# Mutational analysis of a nanobody designed against archaeal riboflavin kinase

The target is riboflavin kinase from Archaea.

Target sequence: MMVRIRGKVFSGKGEGKHYLKKSEYREFFSELLGGSVYPGTLNLRLAQKWGELKNWSSYKPKSYGKIFYKLGKLHQRDLSIPIVLVRPVLTDYEEKIIEVVARQHLKKELNLHDGDVVTIE

Starting nanobody, numbered sequentially along the chain: EVQLVESGGGLVQPGGSLRLSCAASGVTGRIYVAGWFRQAPGKGREFVATHRTKDGTSRTNYADSVKGRFTISRDNAGNSVYLQMNSLRAEDTAVYYCLFTAVDYRNPYQVYWYWGQGTQVTVSS

Predicted complex (target, then binder):
């Protein structure tokens, strides 16, 4: 059974630039997504705490902090885009916030603005 | 239909060795990455190793906890992935899952993730 949840787009302070500048993280996500990832993240505020979602995986690069991640899809209109949900262990974000990594620049490709709602699964 | 068959798990004493295999059949798309992940009781699934081939060049990536003890490899056709596990420790006890990331032949942004059913590895005296 696939779990679908809604996420509200917002503009964060750091975006994914902090850890996606690190080649270890970027290469790992690129492996999972089948190609080079966009060097930024889409920030989402979920309806529930990130830890209430099941089946998180973890990755600890040699030089940097551990992250939790989850393979999934972002749905908007008729599009279904492969994504990685990311929750760094060292993040200061509230527990309902997750970051999204994709090969596409999601905000631009989907013309998303702060406050817009997307579905992830 | 896609089938991933893991094998090679079992019970082994500390310091022993096991070799895991995962064979994929019916995969739609081009297999880009093959890897191994593991889940110990009461814990989340953690990364163990990946093997990627791009333009004839292969690369491997290992979790620090297994580096130097585990070796990932693939067959030339790329439909099977292996994990040679040496110097096993109790902390390696887990269900091991293979993962294949495949990219669609027609749309390179369409990705499929195929997980195996898991094979138990138990390291115990």
């Amino acid at each position: 059974m696939m779990v679908r949840i809604r996420g509200k787009v917002f503009s964060g302070k750091g975006e994914g630039k902090h850890y996606l500048k690190k080649s270890e993280y970027r290469e790992f996500f690129s492996e999972l997504l089948g190609g080079s990832v966009y060097p930024g993240t889409l920030n989402l505020r979920l309806a529930q705490k990130w830890g209430e979602l099941k089946n998180w995986s973890s990755y600890k690069p040699k030089s940097y902090g551990k992250i939790f991640y989850k393979l999934g899809k972002l749905h908007q209109r008729d599009l279904s885009i492969p994504i990685v949900l990311v929750r760094p262990v060292l993040t200061d974000y509230e527990e309902k916030i997750i970051e999204v990594v994709a090969r596409q620049h999601l905000k631009k490709e989907l013309n998303l603005h702060d406050g817009d709602v997307v579905t992830i699964e | 239909e896609v089938q991933l068959v893991e094998s090679g798990g079992g019970l082994v004493q500390p310091g022993g060795s096991l070799r895991l295999s995962c064979a994929a059949s019916g995969v739609t798309g081009r297999i880009y990455v093959a890897g191994w992940f593991r889940q110990a009781p009461g814990k989340g699934r953690e990364f163990v190793a990946t093997h990627r081939t791009k333009d004839g060049t292969s690369r491997t990536n290992y979790a620090d906890s297994v580096k130097g003890r585990f070796t990932i490899s693939r067959d030339n056709a790329g439909n099977s992935v292996y994990l040679q596990m040496n110097s096993l420790r109790a902390e390696d006890t887990a269900v091991y899952y293979c993962l294949f990331t495949a990219v669609d032949y027609r749309n390179p942004y369409q990705v499929y993730w195929y997980w195996g059913q898991g094979t138990q590895v138990t390291v115990s005296s």

Every structure and binding effect described here is a computational prediction, not a measurement.

## 1. Valine 103 to alanine

The binder is changed by mutating valine 103 to alanine, in CDR3. What follows for predicted binding is impairment. Val103 rests against target Gly34, in a loop just beyond a helix, whereas alanine makes no steady contact. Glycine has no side chain to offer, so the binder probably needs the reach of valine to meet it. Binder Val111 gains a backbone hydrogen bond to target Lys73 but loses its packing on target Leu33, and binder Tyr32 no longer packs on target Glu31. The starting design remains the parent.

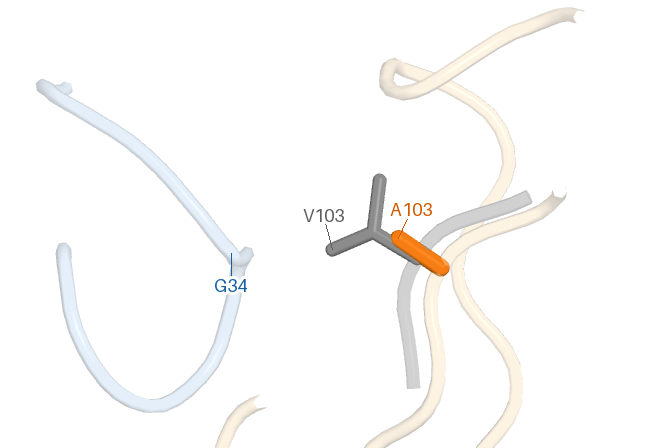
Valine 103 to alanine beside target Gly34, with the old side chain in gray, the new one in orange and the target in blue. These views use one predicted model apiece and draw its polar contacts as dashes; the text goes by what most predictions agree on, which may be fewer bonds.

## 2. Glutamine 110 to tryptophan and tryptophan 113 to threonine

As a result of mutating glutamine 110 to tryptophan and tryptophan 113 to threonine, both in CDR3, predicted affinity falls sharply. The mutant cannot be placed confidently on the target. In the parent, Gln110 only grazes target Lys73, but Trp113 donates a hydrogen bond to the backbone of target Leu32 and lies against target Leu33, Leu71, Gly72 and Pro82. Threonine seems too small to span this largely nonpolar site, although the two mutations cannot be judged separately. Neither is kept.

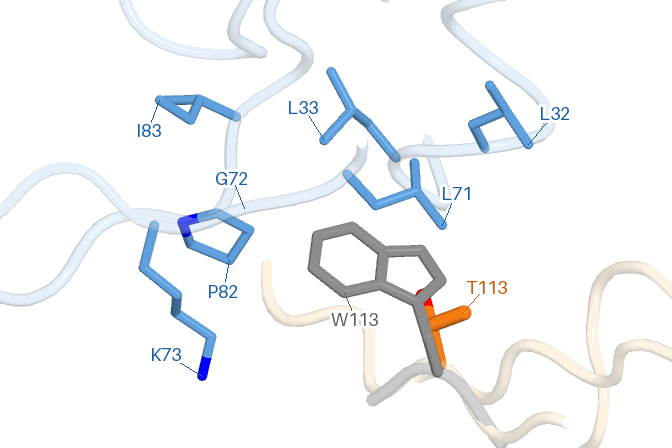
Tryptophan 113 to threonine, laid onto the parent's pose, among target Leu32, Leu33, Leu71, Gly72 and Pro82.

## 3. Threonine 101 to isoleucine

On this prediction, mutating threonine 101 to isoleucine in CDR3 would make binding about the same. Thr101 sits at the margin of contact with target Glu31, Leu32 and Gly34. Isoleucine packs against Leu32, a natural partner for a hydrocarbon side chain, and binder Arg59 gains a salt bridge to target Glu27. These additions bring no net benefit, and the parent is retained.

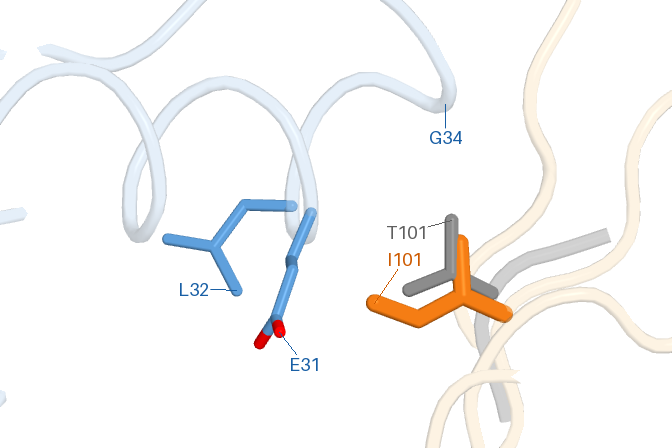
Threonine 101 to isoleucine near target Glu31, Leu32 and Gly34.

## 4. Tyrosine 32 to arginine

The mutation of tyrosine 32 to arginine alters CDR1, and the computed consequence is impaired binding. The tyrosine ring lies against target Glu31 and Gly34, while arginine keeps only a glancing contact with Gly34. A positive charge might seem suited to the nearby glutamate, yet no salt bridge appears. The site apparently favors a broad ring over a flexible, charged chain. The mutation is discarded.

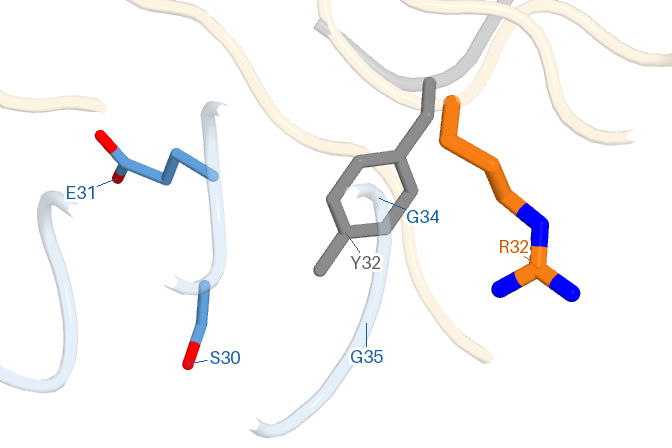
Tyrosine 32 to arginine beside target Ser30, Glu31, Gly34 and Gly35.

## 5. Tyrosine 109 to glycine and valine 111 to threonine

With tyrosine 109 mutated to glycine and valine 111 to threonine, expected affinity decreases greatly. No reliable binding pose emerges. In the parent's CDR3, Tyr109 leans on target Arg103, and Val111 meets target Leu33 and Pro82. Glycine removes a side chain and may loosen the loop, while threonine puts a hydroxyl where nonpolar surfaces met. Either or both could be responsible, and the parent stands.

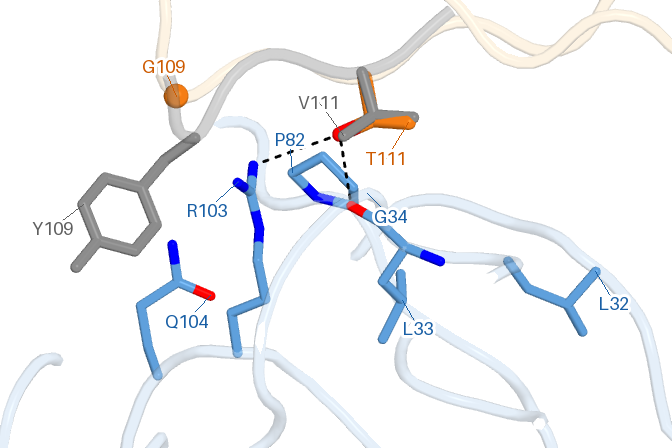
Tyrosine 109 to glycine and valine 111 to threonine, with target Leu33, Pro82, Arg103 and Gln104.

## 6. Tyrosine 32 to tryptophan and tyrosine 109 to leucine

Mutating tyrosine 32 to tryptophan and tyrosine 109 to leucine would, on this prediction, make binding stronger. Trp32 preserves the packing on target Glu31 and Gly34 and adds a hydrogen bond to the Glu31 backbone. Its indole ring combines a flat face with a hydrogen-bond donor, which plausibly suits the carbonyl groups at the end of a helix.

Leu109 retains the contact with target Arg103 and also reaches target Gln104, and binder Val111 gains a backbone hydrogen bond to target Lys73. The credit cannot be divided between the mutations. Both are carried forward in the new parent.

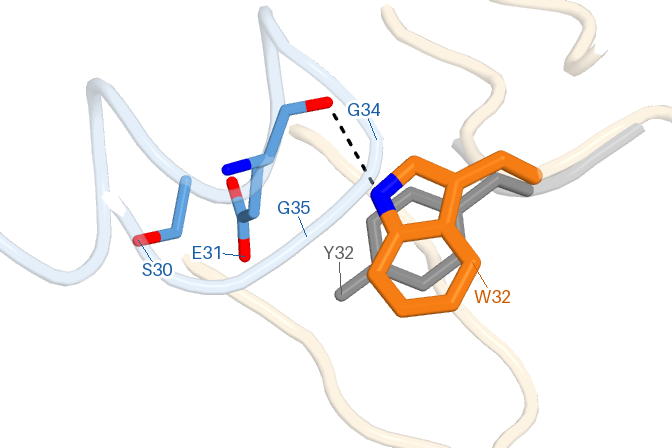
Tyrosine 32 to tryptophan beside target Ser30, Glu31, Gly34 and Gly35.

## 7. Tryptophan 113 to leucine

The binder is changed by mutating tryptophan 113 to leucine. What follows for modelled binding is severe impairment, with no dependable pose for the complex. Leucine is hydrophobic, but it cannot supply the side-chain hydrogen bond to target Leu32 and offers less surface to target Leu33, Leu71, Gly72 and Pro82. As this is the only mutation, it suggests that nonpolar character alone is insufficient here. Trp113 stays.

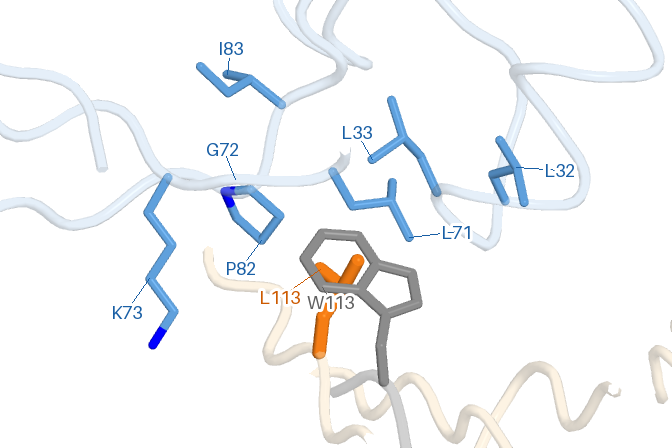
Tryptophan 113 to leucine among target Leu32, Leu33, Leu71, Gly72 and Pro82.

## 8. Alanine 102 to valine

As a result of mutating alanine 102 to valine in CDR3, computed affinity increases. Neither side chain makes steady contact with the target, so direct contacts do not explain the gain. Elsewhere, binder Trp32 now packs on target Gly35, and binder Trp113 on target Lys73. The branched valine may steady the loop and help to seat both rings, though this is an inference. The mutant becomes the parent.

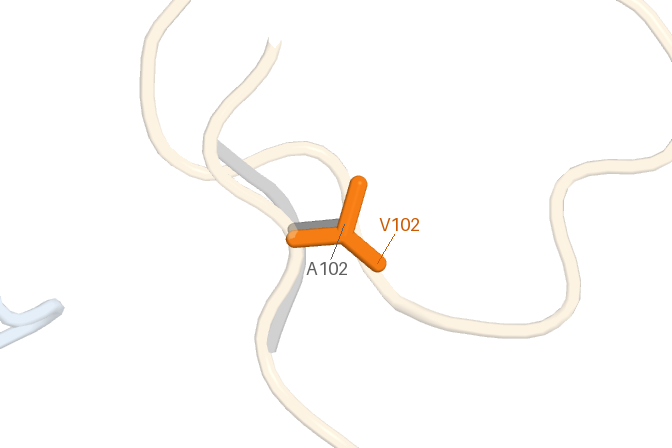
Alanine 102 to valine, with no target residue close enough to be drawn.

## 9. Threonine 101 to methionine

The prediction for mutating threonine 101 to methionine is that binding would be much weaker. Methionine packs against target Leu32, Leu33 and Gly34, making fuller contact than threonine does. However, binder Trp32 loses its packing on target Glu31 and the hydrogen bonds it makes in the parent to the backbone of target Ser30 and Glu31. The longer side chain probably crowds the end of the helix and disturbs the tryptophan, so a local gain is paid for nearby. The parent is unchanged.

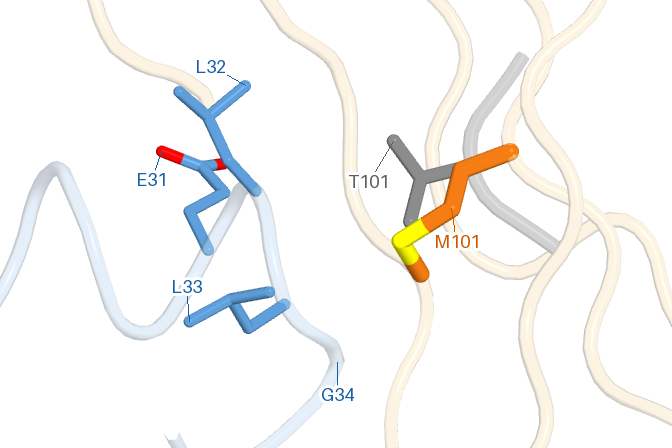
Threonine 101 to methionine near target Glu31, Leu32, Leu33 and Gly34.

## 10. Tryptophan 113 to histidine

The binder receives a mutation of tryptophan 113 to histidine, and a large impairment of binding is predicted. Histidine preserves the hydrogen bond to the backbone of target Leu32 and still touches target Leu71, but the packing on target Leu33, Gly72, Lys73 and Pro82 disappears. Binder Gln110 also loses the parent's hydrogen bonds to target Lys73 and the backbone of target Ser80. Together with the leucine mutant, this suggests that neither a donor nor a modest nonpolar side chain can stand in for the full indole ring. Tryptophan is retained.

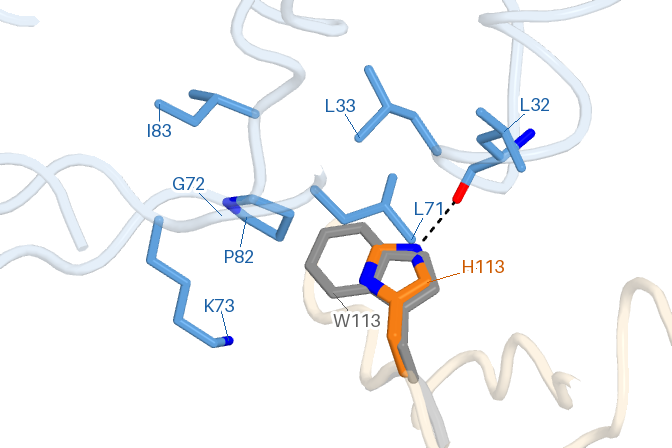
Tryptophan 113 to histidine among target Leu32, Leu33, Leu71, Gly72, Lys73 and Pro82.

## 11. Valine 33 to isoleucine and leucine 109 to methionine

After mutation of valine 33 to isoleucine and leucine 109 to methionine, predicted affinity holds roughly level. Ile33, in CDR1, packs on target Glu31 as valine does, and Met109 meets target Arg103 and Gln104 as leucine does. Binder Val111 loses its contact with target Leu33. These conservative exchanges appear to be tolerated together, but neither is adopted.

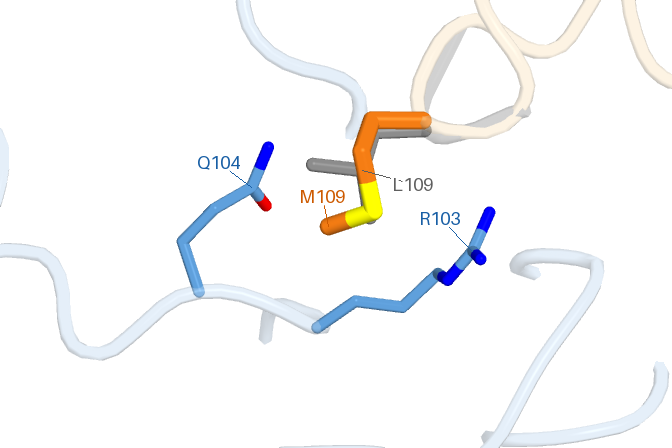
Leucine 109 to methionine beside target Arg103 and Gln104.

## 12. Threonine 101 to valine

On this prediction, mutating threonine 101 to valine would strengthen binding. Valine replaces the threonine hydroxyl with a methyl group, turning a marginal contact into packing against target Leu32 with little change in size. The series suggests that this position rewards nonpolar surface only within a tight space: valine fits, the slightly larger isoleucine breaks even, and methionine intrudes. Isoleucine was tested in an earlier parent, however, so that comparison is inexact. Val101 is carried forward.

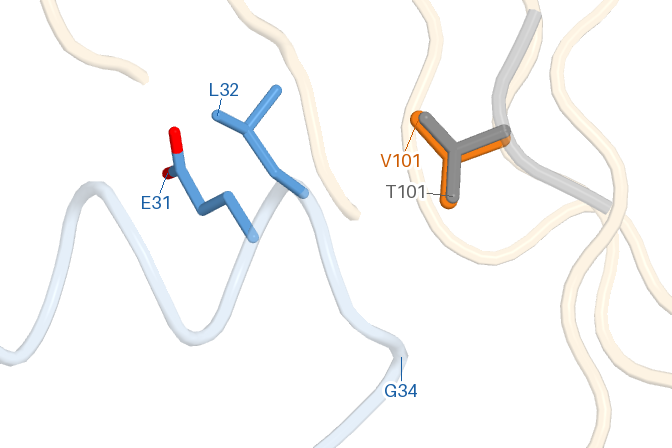
Threonine 101 to valine near target Glu31, Leu32 and Gly34.

## 13. Tyrosine 112 to threonine and tryptophan 113 to glutamate

CDR3 is changed by mutating tyrosine 112 to threonine and tryptophan 113 to glutamate. What follows is a severe impairment of expected binding, and the mutant's position on the target is uncertain. Tyr112 only brushes target Lys73 in the parent. Glutamate at 113 would bring a negative charge to the site around target Leu33, Leu71 and Pro82, with no donor for the backbone of target Leu32. The other mutants at 113 make this the likelier cause, although a contribution from Thr112 cannot be excluded. Both mutations are discarded.

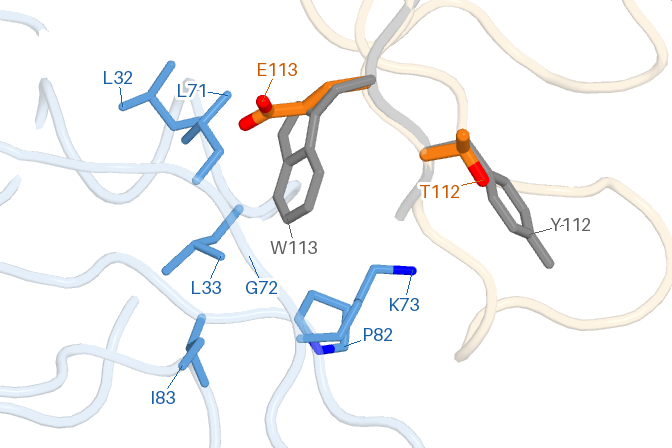
Tyrosine 112 to threonine and tryptophan 113 to glutamate, laid onto the parent's pose, with target Leu32, Leu33, Leu71, Lys73 and Pro82.

## 14. Leucine 109 to isoleucine

As a result of mutating leucine 109 to isoleucine, modelled affinity holds about steady. The side-chain packing on target Arg103 and Gln104 gives way to a hydrogen bond from the binder's backbone to Arg103, and binder Gln110 no longer packs on target Pro82. The exchanges may roughly cancel, or this packing may contribute little. Leu109 remains.

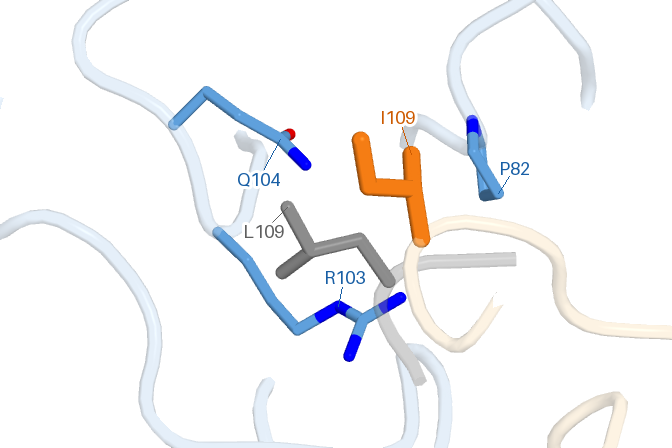
Leucine 109 to isoleucine near target Pro82, Arg103 and Gln104.

## 15. Leucine 109 to arginine

Mutating leucine 109 to arginine is predicted to make binding little different. Arginine keeps the packing on target Gln104, gives up that on target Arg103, and forms a salt bridge with target Glu109. The cost of removing water from the charges, or the nearness of the positive Arg103, may offset the new pairing. The parent is kept.

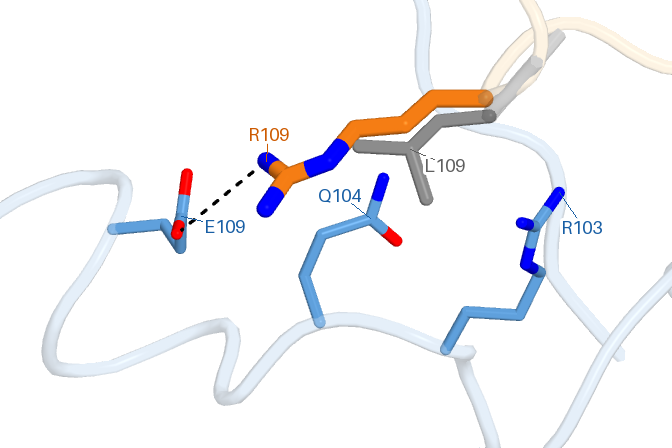
Leucine 109 to arginine beside target Arg103, Gln104 and Glu109.

## The resulting design and the requirements of the target

The best design is the mutant of section 12, which carries tyrosine 32 to tryptophan, threonine 101 to valine, alanine 102 to valine and tyrosine 109 to leucine. Its interface is modelled with confidence, and it is predicted to bind far better than the starting nanobody.

Final sequence: EVQLVESGGGLVQPGGSLRLSCAASGVTGRIWVAGWFRQAPGKGREFVATHRTKDGTSRTNYADSVKGRFTISRDNAGNSVYLQMNSLRAEDTAVYYCLFVVVDYRNPLQVYWYWGQGTQVTVSS

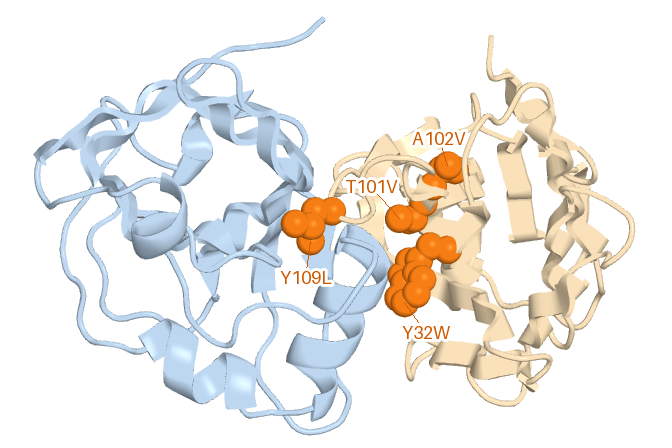
The final complex, with the target in pale blue, the binder in pale orange and the side chains that differ from the start as orange spheres.

The predictions favor a binder that holds the end of the target helix, around Glu31 to Leu33, with two tryptophans. Binder Trp113 bonds to the target's Leu32 backbone and bridges from the helix to target Leu71, Gly72, Lys73 and Pro82. Every mutant lacking it fares far worse. Binder Trp32 covers target Glu31, Gly34 and Gly35 and bonds to the backbone of Ser30 and Glu31, although its benefit is seen only together with Leu109.

Compact nonpolar side chains are favored in support: valine at binder position 101 against target Leu32, at 103 against target Gly34, and at 102 away from the target. Binder Val111 also meets target Leu33 and Pro82, but is never mutated alone. Position 109 is permissive, with leucine, isoleucine, methionine and arginine giving similar predictions. The binder's framework residues Arg45 and Phe47 pair through their backbones with target Ser58, and their importance is untested.

The predictions argue against replacing Trp113 with a smaller side chain, placing arginine at 32, lengthening 101 to methionine, shortening 103 to alanine, or combining glycine at 109 with threonine at 111. They favor added contact where it leaves both tryptophans seated.